Client: The target is a two-component system response regulator from Sphingomonas oleivorans.

Target sequence: MVIAIVDDDKAVLDAMSSFIRSLGYRVRTFQSGKAFLDHEGIGEIACLFTDIQMPGLSGFELHDIVRLNRPAIPVVLMTALADASVRARALSSGARCFLEKPIAGREIMNCLSGIFDA

Starting nanobody: QVQLVESGGGLVQAGGSLRLSCAASGRTSNILVVGWFRQAPGKEREIVGAILIDSGRAYYADSVRGRVTISRDYAQNTVYLQMNSLKPEDTAVYYCAAVDLDSDSGPGYAGRWDYWGQGTQVTVSS

Predicted complex (target, then binder):
């Protein structure tokens, strides 16, 4: 199974990638939503983690576009921002999980277990 | 800033075709993606498809897959939605929207596409 992580912060990508790989998943990382959408292996992605606030495409816009080809893809939204309007929108967006940074490893494990372990 | 104007809507018989245009003006060099949306009376606006401006890669909703093509013309700063085999359920106001490279996720409107056209009506008669 391949987990994709989209975040403009390379330190976040490195830390999350290392942790998710330690759980036994393959990981692909992207520094922008555009880079993810240009990637030819989108069909092989089992779950998408994306930051909400990014330059260019936000996590919400990325979610809109990805679901065109993959309407059932599990999407996990991440944010450092505690804005109530962003939180409310994330919760109503159809995302499988909403994670507020800093993200604990237990939160990632619980989210992935809910998606894959039923 | 960017301004988007849709055109090409109208009345067409079921089974017919229309080509919608989304003309962009202003600082268009920073547009990353253009999306086509539609809103039928009494329904929520839904995304129909999107095109990445640099690569030309397009994405389509299942409801229109195989019947529509999204393309772009760099020289004209225009994105097209070619619709074929039209059905009465395709009747809606069609909007184009764009996301800008410099887009900043501000409060309240973050992730809601930065620029929107005014819409063009498509009516498909049986």
């Amino acid at each position: 199974m391949v987990i994709a992580i989209v975040d403009d912060d390379k330190a976040v990508l490195d830390a999350m990638s290392s942790f998710i790989r330690s759980l036994g998943y393959r990981v692909r990382t992207f520094q922008s939503g555009k880079a993810f959408l240009d990637h030819e292996g989108i069909g092989e992605i089992a779950c998408l983690f994306t930051d909400i606030q990014m330059p260019g495409l936000s996590g919400f816009e990325l979610h809109d576009i990805v679901r065109l080809n993959r309407p059932a893809i599990p999407v996990v939204l991440m944010t450092a921002l505690a804005d109530a309007s962003v939180r409310a929108r994330a919760l109503s967006s159809g995302a499988r999980c909403f994670l507020e940074k800093p993200i604990a490893g237990r939160e990632i494990m619980n989210c992935l277990s809910g998606i894959f372990d039923a | 800033q960017v301004q988007l104007v849709e055109s090409g809507g109208g009345l067409v018989q079921a089974g017919g075709s229309l080509r919608l245009s989304c003309a962009a003006s202003g600082r268009t060099s920073n547009i990353l993606v253009v999306g086509w949306f539609r809103q039928a009376p009494g329904k929520e606006r839904e995304i129909v498809g999107a095109i990445l401006i640099d690569s030309g890669r397009a994405y389509y909703a299942d409801s229109v897959r195989g019947r529509v093509t999204i393309s772009r013309d760099y020289a004209q700063n225009t994105v097209y939605l070619q619709m074929n085999s039209l059905k009465p359920e395709d009747t809606a106001v069609y909007y184009c929207a764009a996301v800008d490279l410099d887009s900043d996720s501000g409060p309240g409107y973050a992730g809601r596409w930065d620029y929107w056209g005014q819409g063009t009506q498509v009516t498909v008669s049986s």

Consultant: All structures and binding changes here are computed predictions, unconfirmed by measurement.

Client: The first design changes the nanobody by p.Val99Leu + p.Gly111Pro + p.Arg112Lys, all in CDR3. Val99 rests on target Leu57 and Glu61, Gly111 grazes the surface, and Arg112 sits near target Arg89. What happens?

Consultant: Computed binding goes down, so the start remains the baseline. Leu99 keeps the same partners, Pro111 meets Arg89, and the Lys112 backbone hydrogen-bonds to Glu61. Proline may restrict the loop, but its effect isn't isolated.

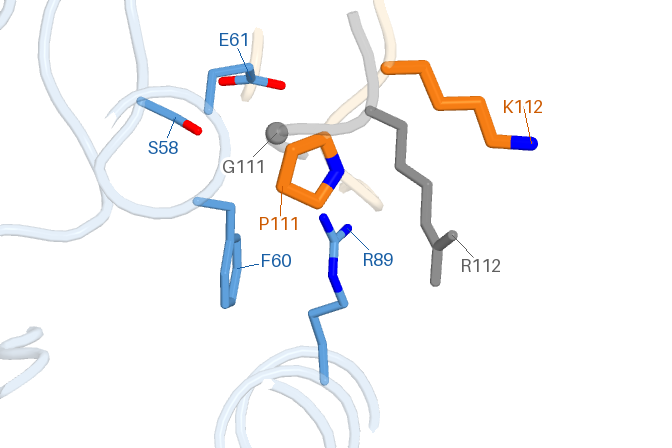
The p.Gly111Pro + p.Arg112Lys sites, old side chains gray and new orange, with target Ser58, Phe60, Glu61 and Arg89 in blue. In every panel, a dashed line is a polar contact in that particular model; the text goes by what most predictions agree on, which may be fewer bonds.

Client: What about p.Leu52Arg + p.Tyr59Arg + p.Gly108Trp? In CDR2, Leu52 touches target Leu37, and Tyr59 contacts target Leu37, Ile65, Leu68 and Asn69. The Gly108 backbone bonds to target Ser85.

Consultant: Computed binding goes down sharply, with no reliable placement of the nanobody. Two arginines probably suit this largely hydrophobic patch poorly.

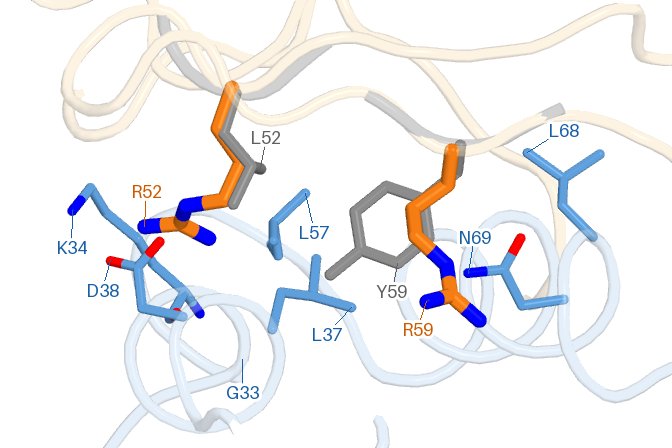
Substitutions p.Tyr59Arg + p.Leu52Arg laid onto the earlier pose, near target Leu37, Asp38 and Leu68.

Client: And p.Asp54Ser + p.Arg57Glu in CDR2? Asp54 forms a salt bridge with target Lys34, and Arg57 hydrogen-bonds to the target backbone from Leu37 to His39.

Consultant: No dependable pose emerges, and computed binding goes far down. Serine cannot form that bridge and glutamate cannot donate those bonds, which may explain it.

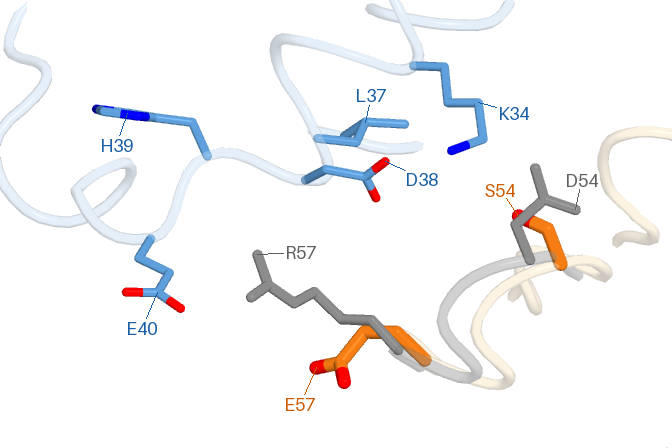
Substitutions p.Arg57Glu + p.Asp54Ser beside target Lys34, Leu37, Asp38 and His39.

Client: How does p.Val99Thr + p.Leu101Gln fare? Val99 lies against target Leu57 and Glu61, while Leu101 pairs backbones with target Gly56.

Consultant: Computed binding goes down steeply, leaving the pose uncertain. Both side chains become polar, possibly weakening packing around Leu57.

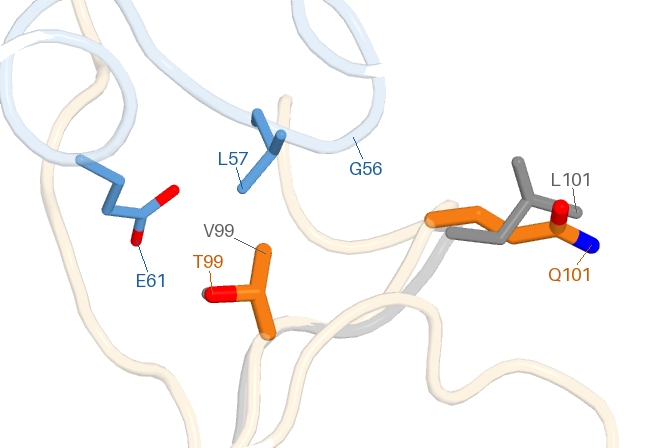
Substitutions p.Val99Thr + p.Leu101Gln laid onto the earlier pose, with target Gly56, Leu57 and Glu61.

Client: Take p.Arg57Lys + p.Arg112Lys. Arg57 bonds along the target backbone, and Arg112 faces the like charge of target Arg89.

Consultant: Here computed binding goes down. Lys57 holds only the backbone of target Leu37, while the Lys112 backbone bonds to target Glu61. Lysine's fewer donor groups might matter, but either substitution could be responsible.

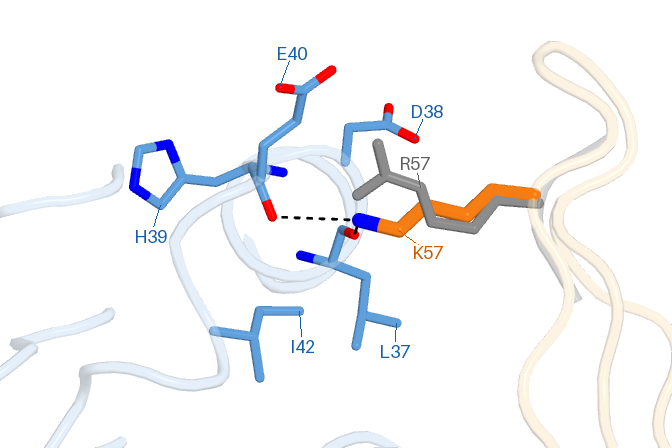
Substitution p.Arg57Lys near target Leu37, Asp38 and His39.

Client: And p.Arg57Lys + p.Ser105Arg? Arg57 has those same backbone bonds, and Ser105 in CDR3 touches target Gln53.

Consultant: Computed binding goes up, making this the baseline. Lys57 again bonds to target Leu37, while Arg105 bonds to the backbone of target Gly56 and forms a salt bridge with target Glu61. Since the previous design shares Lys57, the difference points to gaining Arg105, keeping Arg112, or both.

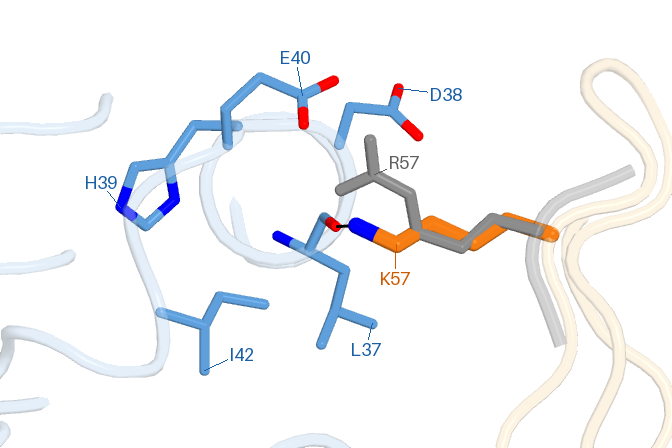
Substitution p.Arg57Lys alongside target Leu37, Glu40 and Ile42.

Client: What of p.Asp104Ser + p.Gly106Tyr? Neither CDR3 residue has a lasting target contact.

Consultant: Both are carried forward, because computed binding goes up. Neither new residue holds the target steadily, so direct contacts don't explain it. Elsewhere, binder Ser55 bonds to target Asp38, and framework Asp62 pairs with target Arg70, though binder Arg65 also nears that positive charge.

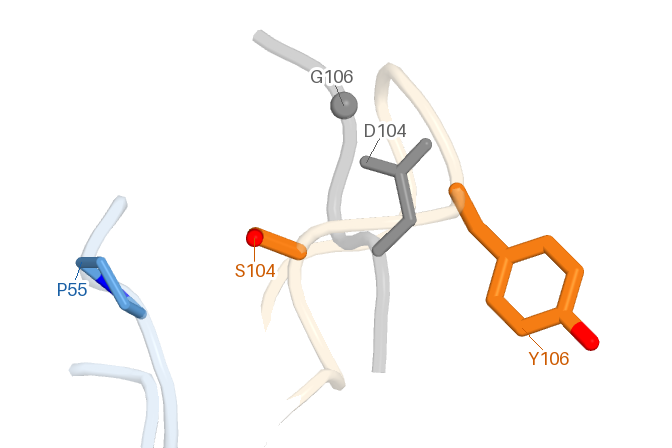
Substitutions p.Gly106Tyr + p.Asp104Ser near target Pro55, with the old binder laid onto the new pose.

Client: Next is p.Leu32Thr + p.Asp100Ser. Leu32 in CDR1 leans on target Lys34 and Gly56, and Asp100 just brushes Gly56.

Consultant: Computed binding goes down a long way. Neither replacement keeps a stable contact, and the bridge to target Arg70 disappears. Threonine may be too short, or Asp100 may support the shape of CDR3.

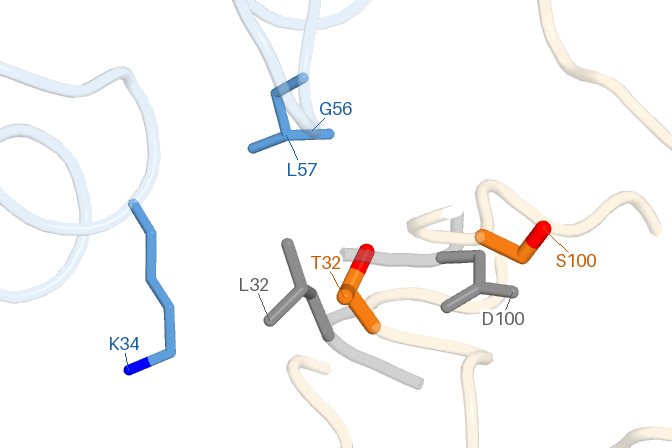
Substitutions p.Leu32Thr + p.Asp100Ser with target Lys34, Gly56 and Leu57.

Client: How about p.Leu52Val + p.Arg112Val? Leu52 sits against target Leu37, and Arg112 now only skims target Glu61 and Arg89.

Consultant: That sends computed binding down. Val52 touches target Lys34 and Leu37, and Val112 stays marginal. The contacts offer no clear reason.

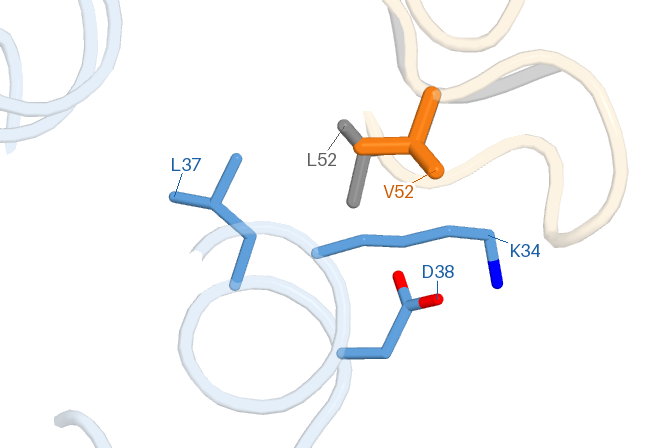
Substitution p.Leu52Val beside target Lys34, Leu37 and Asp38.

Client: And p.Leu101Glu + p.Arg105Ser + p.Asp114Arg in CDR3? In this baseline, Leu101 grazes target Gly56, Arg105 has no steady partner, and Asp114 lies near target Glu61.

Consultant: Computed binding goes up, and all three join the baseline. Glu101 pairs backbones with Gly56, Ser105 stays free, and Arg114 lightly touches Glu61. Binder Ala50, Ser104 and Tyr109 gain contacts with target Ile65, Met54 and Glu61, respectively. Removing repulsion near Glu61 plausibly helps, though no single substitution can take the credit.

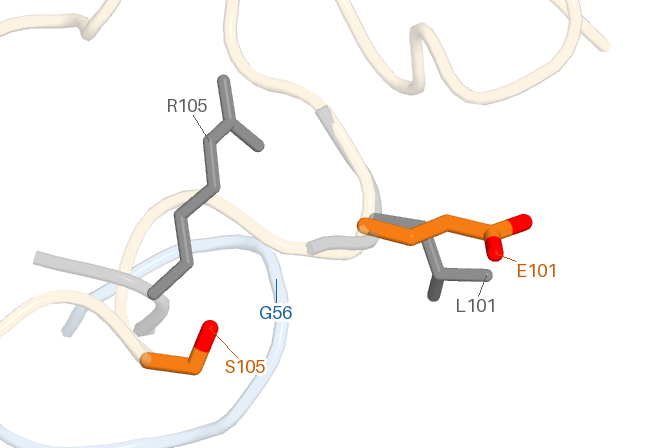
Substitutions p.Arg105Ser + p.Leu101Glu with target Gly56.

Client: Consider p.Leu32Ile + p.Leu52Asn + p.Ser104His. Leu32 meets target Lys34 and Gly56, Leu52 meets target Leu37 and Asp38, and Ser104 bonds to the backbone of target Met54.

Consultant: Computed binding goes down markedly, and the pose shifts. Ile32 adds target Leu57, Asn52 trades packing for a hydrogen bond to Asp38, and His104 touches target Pro55 but loses the Met54 bond. Lost hydrophobic contact with Leu37 may contribute.

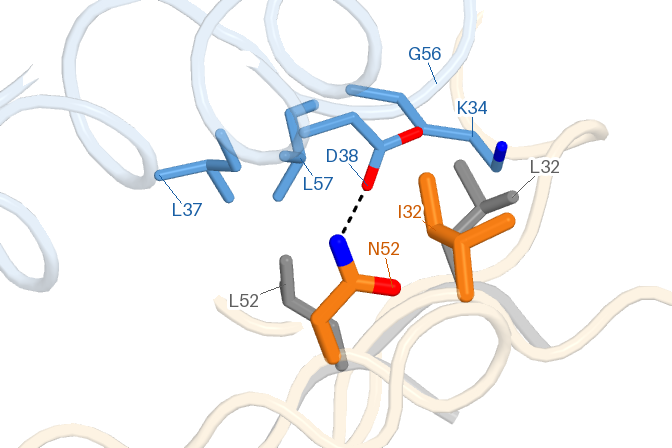
Substitutions p.Leu32Ile + p.Leu52Asn among target Lys34, Leu37, Asp38 and Gly56.

Client: What follows from p.Tyr59His + p.Gly111Glu? Tyr59 bonds to the backbone of target Leu37 and nestles against target Ile42, Ile65 and Leu68. The Gly111 backbone bonds to target Arg89.

Consultant: Computed binding goes far down. His59 keeps Ile65 and Leu68 and bonds to target Asn69, but loses Leu37 and Ile42. Glu111 loses the Arg89 bond. The smaller ring probably cannot span the patch, and losing glycine may add to the cost.

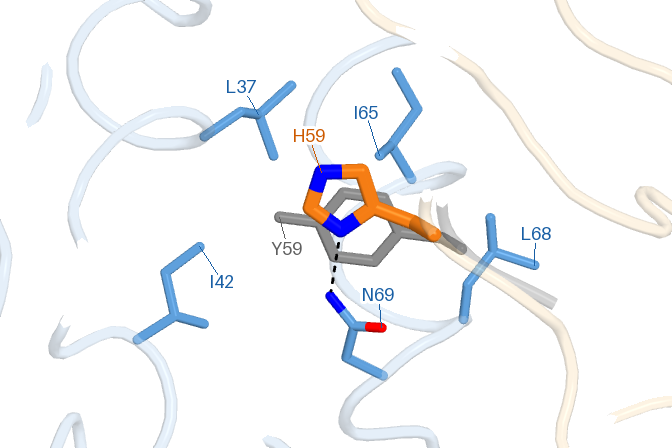
Substitution p.Tyr59His with target Leu37, Ile42, Ile65, Leu68 and Asn69.

Client: And p.Leu32Ile + p.Ala50Ile + p.Ser103Asn? Leu32 contacts target Lys34 and Gly56, Ala50 contacts target Ile65, and Ser103 hardly reaches Gly56.

Consultant: Computed binding goes down heavily, even though Asn103 adds hydrogen bonds to target Gly56 and Glu61. Ile50 keeps Ile65, but Ile32 loses Gly56, and framework contacts with target Asp64 and Arg70 vanish. The isoleucines may alter how the nanobody sits.

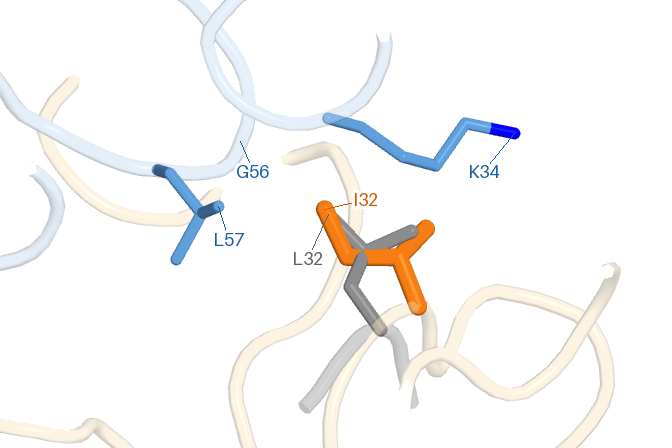
Substitution p.Leu32Ile near target Lys34, Gly56 and Leu57.

Client: What about p.Ser55Pro + p.Ser104Arg + p.Gly111Asn? The old residues hydrogen-bond to target Asp38, Met54 and Arg89, respectively.

Consultant: Computed binding goes down sharply. All three bonds fade to glancing contacts. Both serine hydroxyls are gone, and asparagine may disfavor the backbone shape that glycine allows.

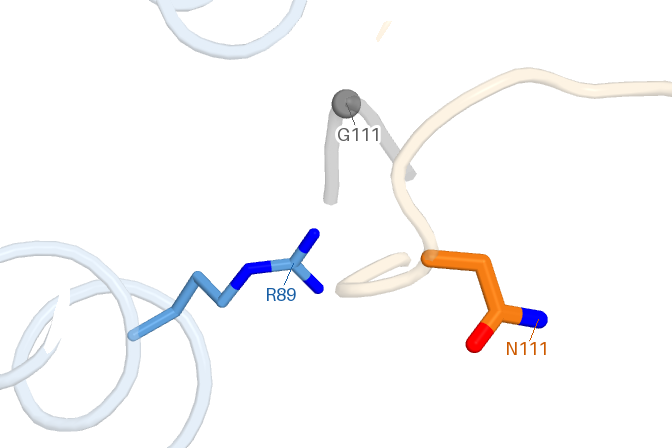
Substitution p.Gly111Asn by target Arg89, with the old binder laid onto the new pose.

Client: How does p.Gly111Ser + p.Arg112Asn do? Gly111 bonds to target Arg89, while Arg112 puts a like charge beside it.

Consultant: This takes computed binding far down. Asn112 bonds to target Gly56 and Glu61, but Ser111 loses the Arg89 bond, and the bridge to target Arg70 breaks. Even a small side chain at binder position 111 may disturb the loop.

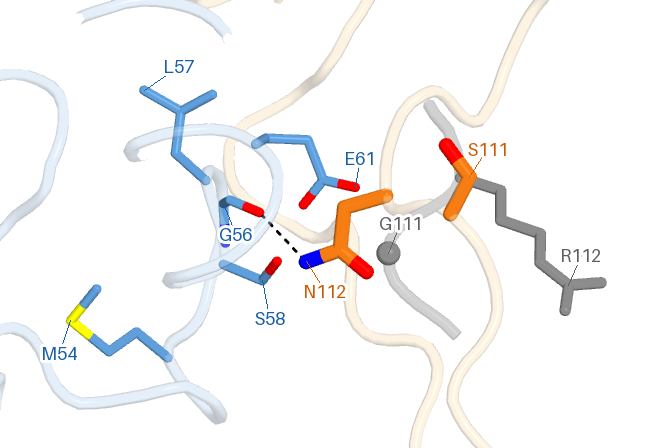
Substitutions p.Arg112Asn + p.Gly111Ser near target Gly56 and Glu61, with the old binder laid onto the new pose.

Client: And p.Leu52Met + p.Ser55Thr + p.Gly111Leu? Leu52 rests on target Leu37 and Asp38, Ser55 bonds to Asp38, and Gly111 bonds to target Arg89.

Consultant: Computed binding goes down by a wide margin. Met52 retains only Leu37, and Thr55 and Leu111 lose the hydrogen bonds. Added bulk at two small positions is a plausible cause.

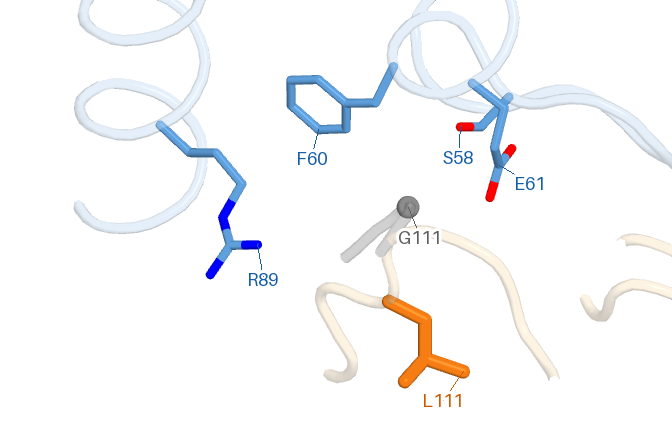
Substitution p.Gly111Leu with target Ser58, Phe60, Glu61 and Arg89.

Client: Which design comes out best overall?

Consultant: The tenth, with computed binding far above the start. It carries p.Arg57Lys + p.Leu101Glu + p.Asp104Ser + p.Gly106Tyr + p.Asp114Arg, with position 105 back to serine.

Final sequence: QVQLVESGGGLVQAGGSLRLSCAASGRTSNILVVGWFRQAPGKEREIVGAILIDSGKAYYADSVRGRVTISRDYAQNTVYLQMNSLKPEDTAVYYCAAVDEDSSSYPGYAGRWRYWGQGTQVTVSS

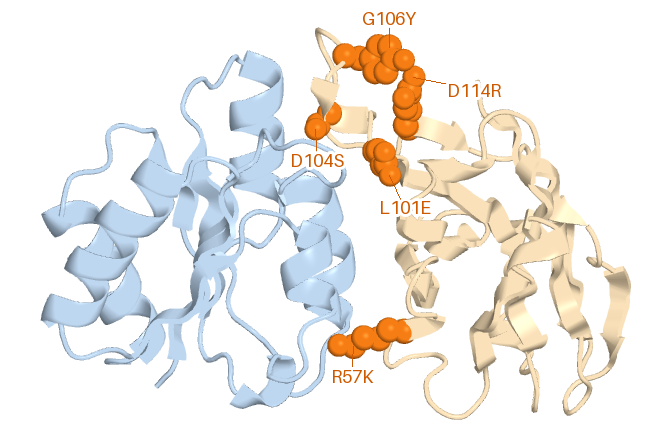
The final complex, target pale blue and binder pale orange, with side chains that differ from the start as orange spheres.

Client: So what does this target want from a binder?

Consultant: The predictions favor hydrophobic cover for target Leu37, Ile42, Leu57, Ile65 and Leu68, supplied by binder Tyr59 and the aliphatic Val33, Ile47, Ala50, Leu52 and Val99, with Leu32 against target Lys34 and Gly56. Around that patch, they favor binder acids at 54 and 62 facing target Lys34 and Arg70, serines at 55 and 104 for hydrogen bonds, and a positive donor at 57. Near target Glu61, they favor binder Tyr109 and Trp113, glycine at 111, and possibly no acid at 114.

They disfavor designs with charged or polar replacements at binder positions 32, 52, 59 or 99, an acid at 57, or any tested side chain at 111. Those substitutions all come in combinations, so each individual preference is an inference. Extra hydrogen bonds do not reliably raise computed binding when existing contacts are lost.